Scientist: The target is a bacterial HicB-like antitoxin domain-containing protein.

Target sequence: MSKLLKYTVILEKGTSSYGAYVPDLPGCVAVGETKEEVLQLIQEAISFHLEDLQESGQPIPQPTSTSEIVTLSI

Starting antibody Fv, numbered sequentially along each chain: VH: QVQLVQSGAEVKKPGASVKVSCKAFGYTFTDYFMHWVRQAPGQGLEWVGWIFIIFGVTNYAQKFQGRVTMTRDTSISTAYMELSRLRSDDTAVYYCAREDARLYKLDIWGQGTMVTVSS VL: DIQMTQSPSSVSASVGDRVTIACRASESTSRRFNWYQQRPGKAPQLLIYAASNLESGVPSRFSGSGSGTDFTLTINSLQPEDFATYYCQQNLHYPLTFGGGTKLEIK

In silico complex, binder last:
């Protein structure tokens, strides 16, 4: 049974790395040296986190967060 | 080489606030969570919450919501926990502990900060 | 909240003995489960993570097993430095929770 879930991922560039977190999955994060690396790592982290939740018998949190870009003139 | 060094003991009156610092050495501070865990005298360990350092995103145990604030200053590799409206049952040793984001383990702990709340 | 029940709450043993400490979670934690040692007056130190993985620098006389709800820490051939309090911890469900501790005392 396959189901496509779309979680919003937030990226931030740090001093020497990139970080990612998932608003709908607290504690599900990744850190990597490049943007490409961190995107691969966060996808793996989400998969492992959901697997652990399923094994525990807990419902999988549904994605409810979105992001928008707001353009301002200042 | 890797270590966490916390600020000194505090004595407070009920209703006051306390801010404990935790300075990190020997690793890339922004790559980790910082957890805060407390231990009342003669008692077990209680999780207070964490901060994901790179974003400053926090997650608090519900019993501390509205009273705890976790922050960090990445320029000096220091995490902070502030607990407000103190009461006598907040008397505890407060530990900072780092978590590797991939391994879900608290591998390095600070020495602890005793916070005493008494009239 | 996930209740973590450790047993026994204390144990008396001699150097050289084998000790087993149990921890039961009120709901499955998968393998997101750690063991810590705390010597008197000191911060906790990590022993075991992911139920059975030995942390770097921890002696091989320590081992962990279990998954789901039932976990054990085993100490083979106790040494004088092993007399401490041991805590289990789950880190899958928020809030993160610790067991009540098992105090290991010299007989």
């Amino acid at each position: 049974m396959s189901k496509l879930l779309k979680y919003t991922v937030i990226l931030e560039k740090g001093t020497s790395s990139y970080g990612a977190y998932v608003p709908d999955l607290p504690g599900c994060v990744a850190v990597g040296e490049t943007k490409e690396e961190v995107l691969q790592l966060i996808q793996e982290a989400i998969s492992f986190h959901l697997e652990d939740l399923q094994e525990s018998g807990q419902p999988i949190p549904q994605p409810t967060s979105t992001s928008e870009i707001v353009t301002l003139s200042i | 080489q890797v270590q966490l060094v916390q600020s000194g003991a505090e004595v407070k009156k009920p209703g006051a606030s306390v801010k404990v610092s935790c300075k990190a050495f020997g690793y890339t501070f922004t790559d980790y969570f910082m957890h805060w865990v407390r231990q009342a005298p003669g008692q077990g360990l209680e999780w207070v919450g964490w901060i994901f350092i790179i974003f400053g995103v926090t997650n608090y145990a519900q019993k501390f919501q509205g009273r705890v604030t976790m922050t960090r200053d990445t320029s000096i590799s220091t995490a902070y926990m502030e607990l407000s409206r103190l009461r006598s049952d907040d008397t505890a040793v407060y530990y900072c502990a780092r978590e590797d984001a991939r391994l879900y383990k608290l591998d390095i702990w600070g020495q602890g900060t005793m916070v005493t709340v008494s009239s | 909240d996930i209740q973590m029940t450790q047993s026994p709450s204390s144990v008396s043993a001699s150097v050289g003995d084998r000790v087993t400490i149990a921890c039961r979670a009120s709901e499955s934690t998968s393998r997101r489960f750690n063991w810590y040692q705390q010597r008197p007056g000191k911060a906790p130190q990590l022993l075991i993570y992911a139920a059975s993985n030995l942390e770097s620098g921890v002696p091989s006389r320590f081992s962990g097993s279990g998954s789901g709800t039932d976990f054990t820490l085993t100490i083979n051939s106790l040494q004088p430095e092993d007399f401490a309090t041991y805590y289990c911890q789950q880190n899958l469900h928020y809030p993160l929770t610790f067991g009540g501790g098992t105090k290991l005392e010299i007989k």

Colleague: All structures and binding effects here are computed predictions, untested by experiment.

Scientist: Does binding survive heavy N59F, in CDR-H2, intact?

Colleague: Yes, predicted binding is about the same. Heavy Asn59 only grazes Pro26 in a target loop, whereas phenylalanine rests against it. Heavy Trp50 also gains contact with that proline, while heavy Asp31 loses its packing against target Val31. An aromatic ring suits a proline surface, but the exchange brings no apparent net benefit, so the parent keeps asparagine.

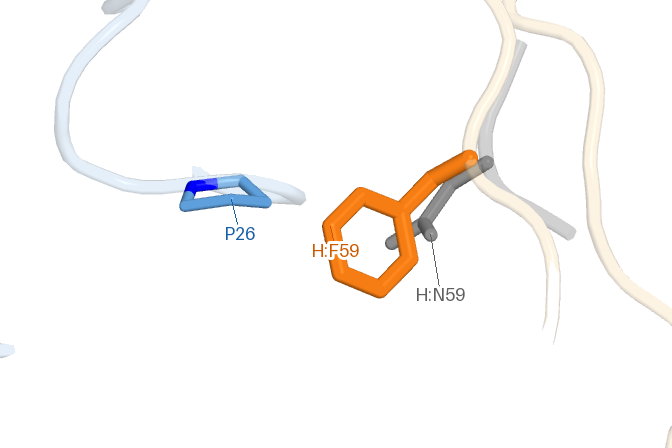
Heavy N59F beside target Pro26, with the old side chain gray, the new one orange and target residues blue. Here and below, any dashes link polar atoms that lie close in one sampled model; the text counts only contacts that most of the models share.

Scientist: How would you classify heavy F33H, in CDR-H1: enhancing, neutral or detrimental for affinity?

Colleague: Detrimental, by prediction. Heavy Phe33 lies against target Gly27 and Val29. With histidine, the model finds no reliable binding arrangement. Histidine is still a ring but is more polar, which probably makes it a poorer partner for valine's hydrocarbon side chain.

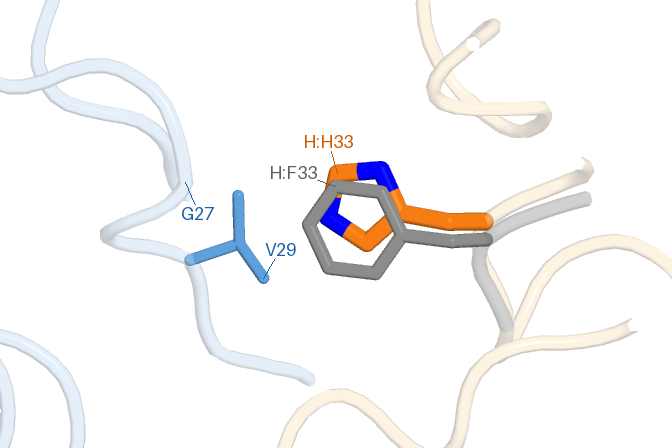
Heavy F33H with target Gly27 and Val29.

Scientist: True or false: relative to the parent, light S30R in CDR-L1 would favor binding.

Colleague: False; it is expected to disfavor binding. Light Ser30 hydrogen-bonds to Asp52 and Glu55 on a target helix. Arginine might seem a natural partner for those acids, but this variant cannot be placed with confidence. A long side chain may not fit where a short hydroxyl already reaches them.

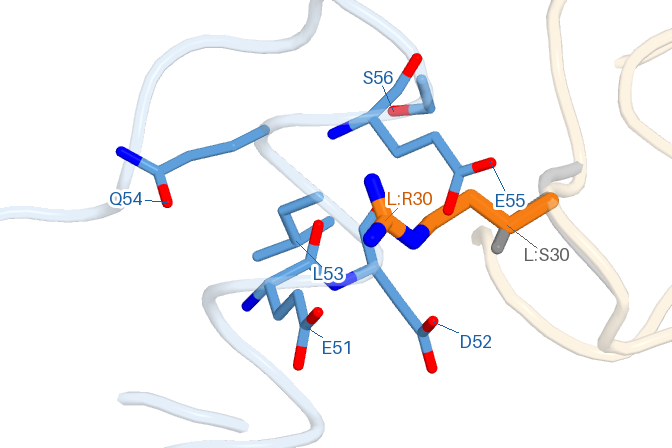
Light S30R laid onto the parent's pose, beside target residues Glu51 through Ser56.

Scientist: Tell me whether light S30T leaves the antibody binding better or worse than the parent.

Colleague: Worse, the model suggests. Threonine keeps a hydroxyl, but the complex is too uncertain to show whether the bonds to target Asp52 and Glu55 persist. Its extra methyl group may crowd the helix or turn the hydroxyl away. Taken with arginine, this points to a site with little spare room.

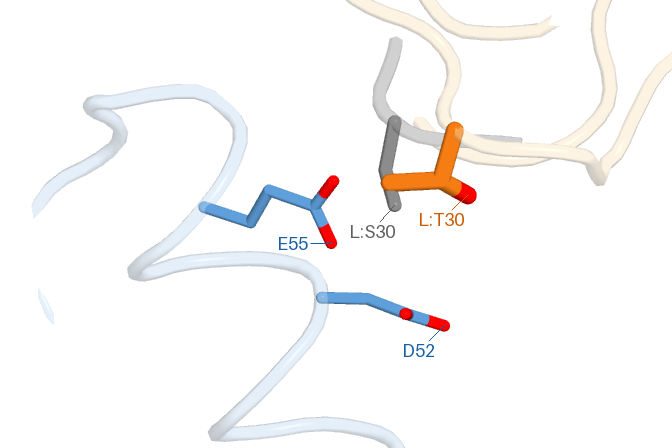
Light S30T with target Asp52 and Glu55.

Scientist: Would ordering light Y94M, in CDR-L3, give me a better binder than I have now?

Colleague: No, it is predicted to be a worse one. Light Tyr94 sits against target Pro26, and the methionine variant has no dependable docking geometry. Methionine is hydrophobic but flexible, and it lacks the flat aromatic face that probably suits the proline ring.

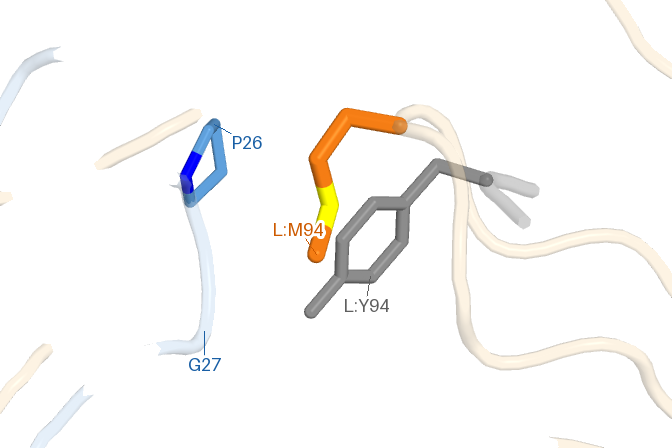
Light Y94M with target Pro26 and Gly27.

Scientist: Does binding come through light Y94D intact?

Colleague: No, it weakens in the prediction. The tyrosine ring that covered target Pro26 is gone, and the new contacts cannot be read reliably. Aspartate is short and charged, so it would likely pay to shed water beside a proline that offers no compensating charge.

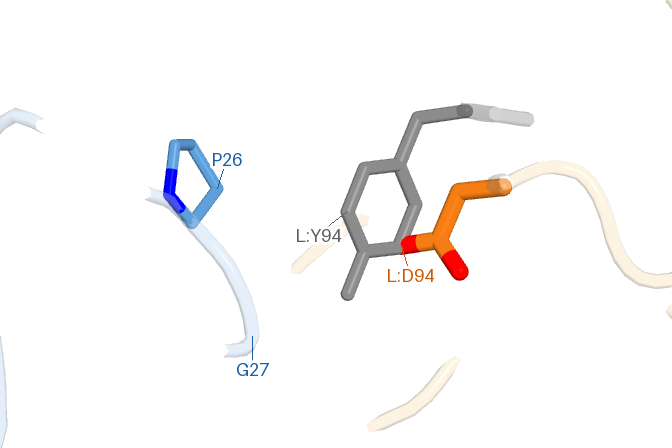
Light Y94D with target Pro26 and Gly27.

Scientist: Is light L92T, also in CDR-L3, enhancing, neutral or detrimental?

Colleague: Detrimental to computed affinity. Light Leu92 nestles against Asp52 and Leu53 of the target helix, while the threonine variant yields no convincing complex. A shorter, more polar side chain probably cannot reproduce the hydrophobic contact between the leucines.

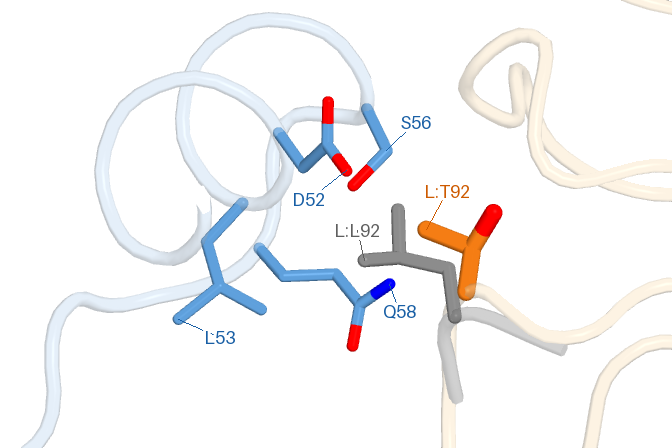
Light L92T with target Asp52, Leu53, Ser56 and Gln58.

Scientist: True or false: heavy F55K, in CDR-H2, would improve on the parent's binding.

Colleague: False; modelled binding gets worse. Heavy Phe55 spreads across target Ile10, Leu11 and Glu12 and the strand residues Gly19, Ala20 and Tyr21. Lysine could in principle pair with the glutamate, but no trustworthy arrangement emerges. The likely problem is placing a charge on a largely nonpolar surface.

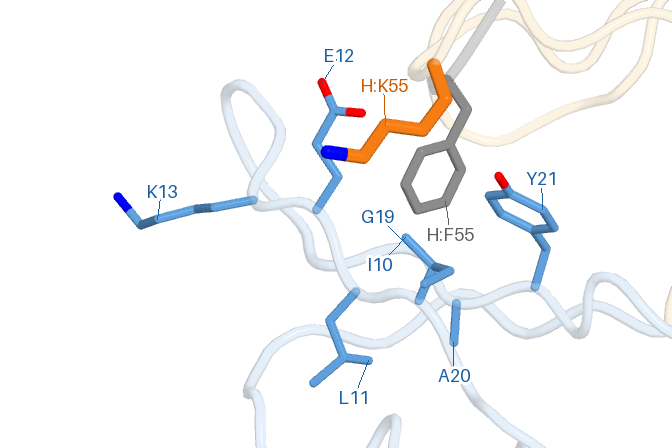
Heavy F55K laid onto the parent's pose, with target Ile10 through Lys13 and Gly19 through Tyr21.

Scientist: Does heavy W50T, in the same CDR, leave binding better or worse than the parent's?

Colleague: Worse, as predicted here. Heavy Trp50 leans on target Gly27, and with threonine the antibody's placement becomes uncertain. Glycine has no side chain to meet a partner halfway, so a broad ring may be needed to reach it. The tryptophan might also support neighboring antibody loops.

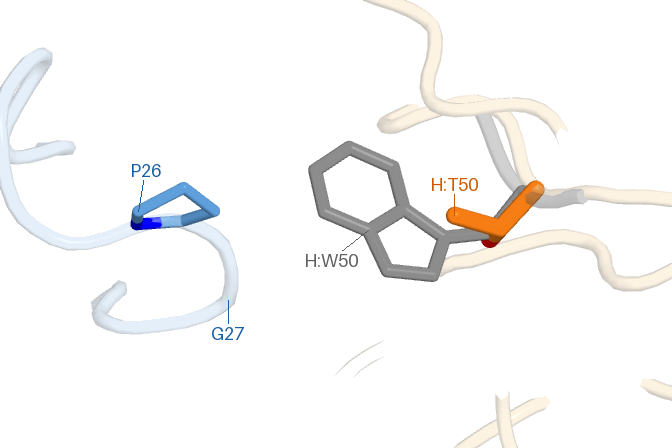
Heavy W50T with target Pro26 and Gly27.

Scientist: If I order heavy A101I, in CDR-H3, do I get a better binder?

Colleague: Yes, a better one by prediction. Heavy Ala101 scarcely reaches target Val29, whereas isoleucine lies along Val29, Ala30 and Val31 of that strand. Heavy Asp31 loses its packing against target Val31, but filling the space over a hydrophobic strand with a larger nonpolar side chain apparently outweighs that. This variant becomes the parent.

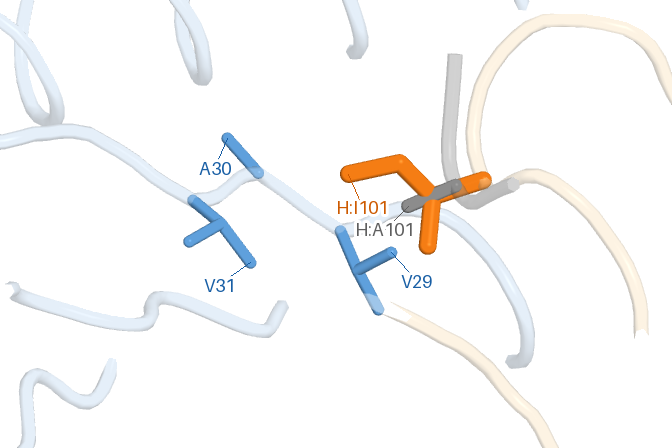
Heavy A101I with target Val29, Ala30 and Val31.

Scientist: Does binding survive light R32Y, in CDR-L1, intact?

Colleague: No, it is expected to weaken greatly. Light Arg32 hydrogen-bonds to target His49 and lies against target Asp52, forming a salt bridge with it. The tyrosine variant has no well-defined bound position. A neutral ring cannot make the salt bridge, which plausibly accounts for much of the loss.

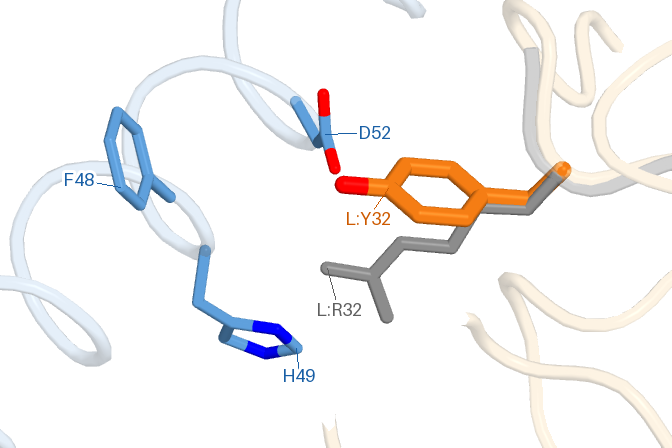
Light R32Y laid onto the parent's pose, with target Phe48, His49 and Asp52.

Scientist: Classify heavy F55L for me: enhancing, neutral or detrimental?

Colleague: Enhancing, according to the model. Leucine keeps the contacts with target Glu12, Gly19, Ala20 and Tyr21, and gives up those phenylalanine makes with Ile10 and Leu11. The contacts alone do not explain the gain. Leucine may fit the strand surface more comfortably while, unlike lysine, keeping the position nonpolar. This replacement joins heavy A101I in the parent.

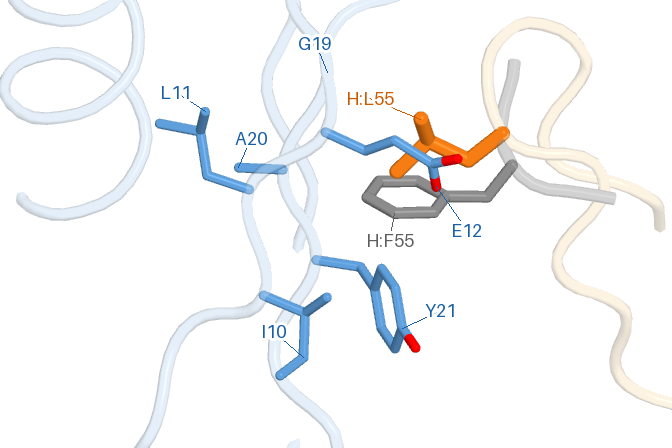
Heavy F55L with target Ile10, Leu11, Glu12, Gly19, Ala20 and Tyr21.

Scientist: True or false: relative to this parent, light H93L in CDR-L3 would favor binding.

Colleague: True, in the prediction. Both histidine and leucine rest against Gln58 in a target loop, but with leucine, neighboring light Tyr94 also reaches target Gly27. The benefit may therefore be indirect, with the nonaromatic, hydrophobic side chain letting CDR-L3 settle more closely. This replacement is carried forward too.

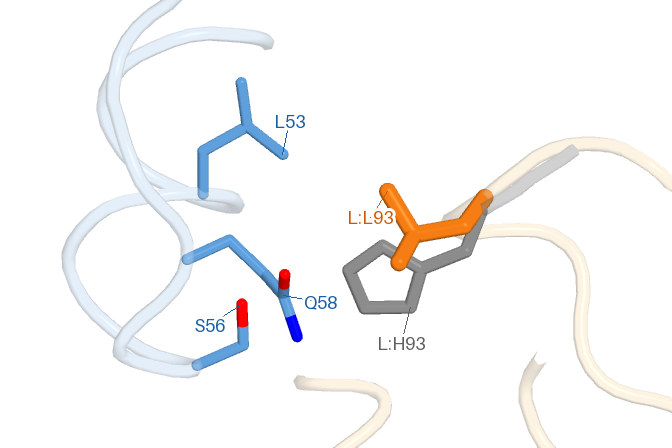
Light H93L with target Leu53, Ser56 and Gln58.

Scientist: Tell me whether light Y94E binds better or worse than the parent.

Colleague: Worse, as modelled. Light Tyr94 now covers target Pro26 and Gly27, and glutamate only brushes them. Alongside methionine and aspartate, this suggests that neither a flexible hydrophobic chain nor an acid can stand in for a flat ring against this loop.

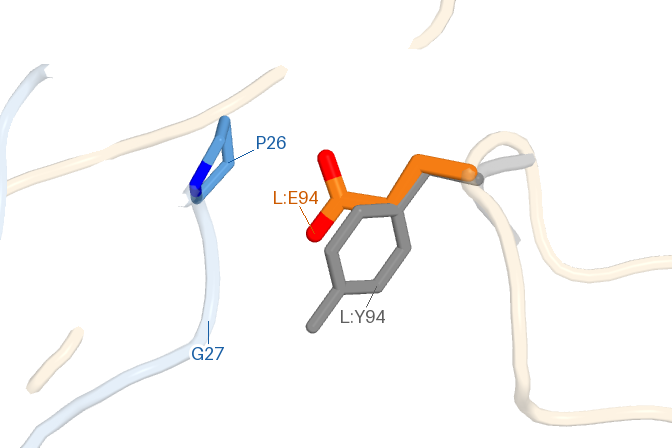
Light Y94E with target Pro26 and Gly27.

Scientist: Would ordering light R32L give me a better binder?

Colleague: No, a far worse one is predicted. Leucine still touches target Asp52, but the salt bridge and the hydrogen bond to target His49 disappear. A new backbone hydrogen bond between light Ser30 and target Ser56 does not make up for them. As with tyrosine, bulk seems a poor substitute for arginine's charge and hydrogen bonding.

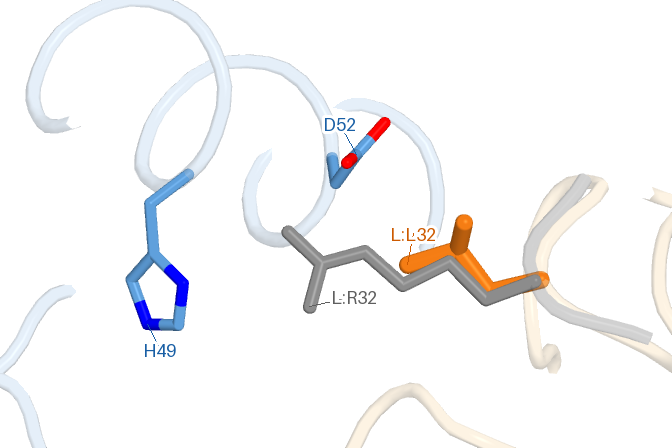
Light R32L with target His49 and Asp52.

Scientist: Does binding stay intact with heavy F33I?

Colleague: Yes, computed binding is about equal. Isoleucine keeps the contact with target Val29 but not Gly27, and heavy Ile101 loses touch with target Val31. Given the histidine result, hydrophobicity seems to matter more here than having a ring. With no clear gain, the parent keeps phenylalanine.

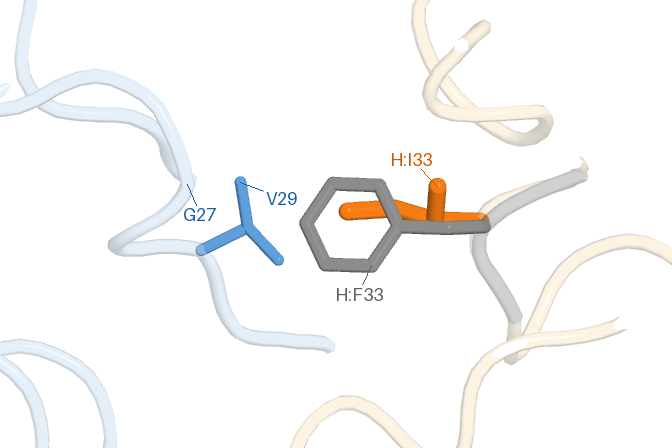
Heavy F33I with target Gly27 and Val29.

Scientist: Is light R31N, in CDR-L1, enhancing, neutral or detrimental?

Colleague: Detrimental to predicted affinity. Neither arginine nor asparagine makes a lasting contact with the target here, so contacts do not explain it. Light Arg31 might help shape its loop or attract the acidic target helix from a distance. It stays in the parent.

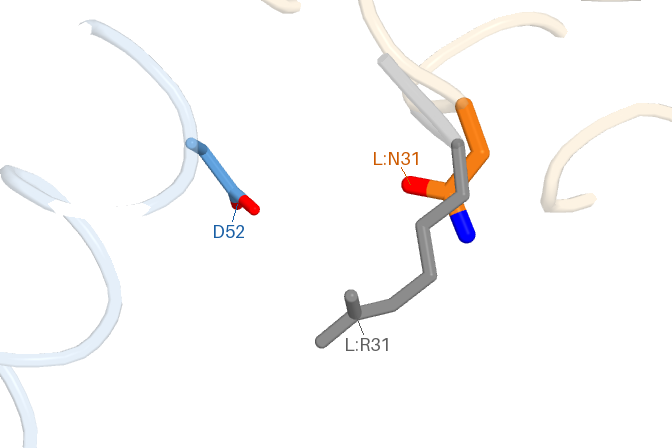
Light R31N with target Asp52.

Scientist: Which variant comes out best overall?

Colleague: The one combining heavy A101I, heavy F55L and light H93L. It is predicted to bind far better than the starting antibody, and its interface is modelled with confidence.

Its sequence: VH: QVQLVQSGAEVKKPGASVKVSCKAFGYTFTDYFMHWVRQAPGQGLEWVGWIFIILGVTNYAQKFQGRVTMTRDTSISTAYMELSRLRSDDTAVYYCAREDIRLYKLDIWGQGTMVTVSS VL: DIQMTQSPSSVSASVGDRVTIACRASESTSRRFNWYQQRPGKAPQLLIYAASNLESGVPSRFSGSGSGTDFTLTINSLQPEDFATYYCQQNLLYPLTFGGGTKLEIK

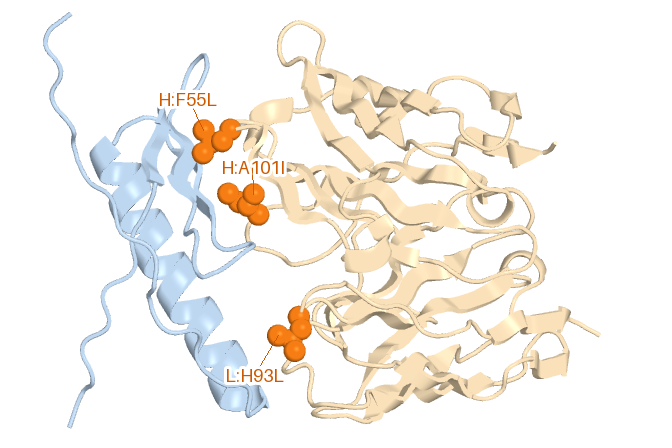
The whole final complex, with the target pale blue, the antibody pale orange and the side chains from heavy A101I, heavy F55L and light H93L as orange spheres.

Scientist: So what does this target want from a binder?

Colleague: The predictions favor well-fitted nonpolar side chains from the heavy chain over the target's strands. Heavy Ile101 covers target Val29 through Val31, joined by heavy Phe52, and heavy position 33 accepts phenylalanine or isoleucine. Around target Gly19 through Tyr21, heavy Leu55 is preferred to phenylalanine, with heavy Ile54 and Val57 alongside. Heavy positions 52, 54 and 57 are supported only by modelled contacts, since no variant alters them.

On the target helix, they favor precise polar partners from the light chain: above all Arg32 for target His49 and Asp52, and a small Ser30 for target Glu55. Light Leu92 adds hydrophobic packing against target Leu53. At the target's loops, they favor light Leu93 beside Gln58 and the aromatic face of light Tyr94 over Pro26 and Gly27.

They argue against removing the charge at light 32, enlarging light 30, losing the ring at light 94, or putting polar or charged side chains at heavy 33, heavy 55 or light 92. They also favor keeping heavy Trp50 and light Arg31, although neither has a steady target contact in the final model.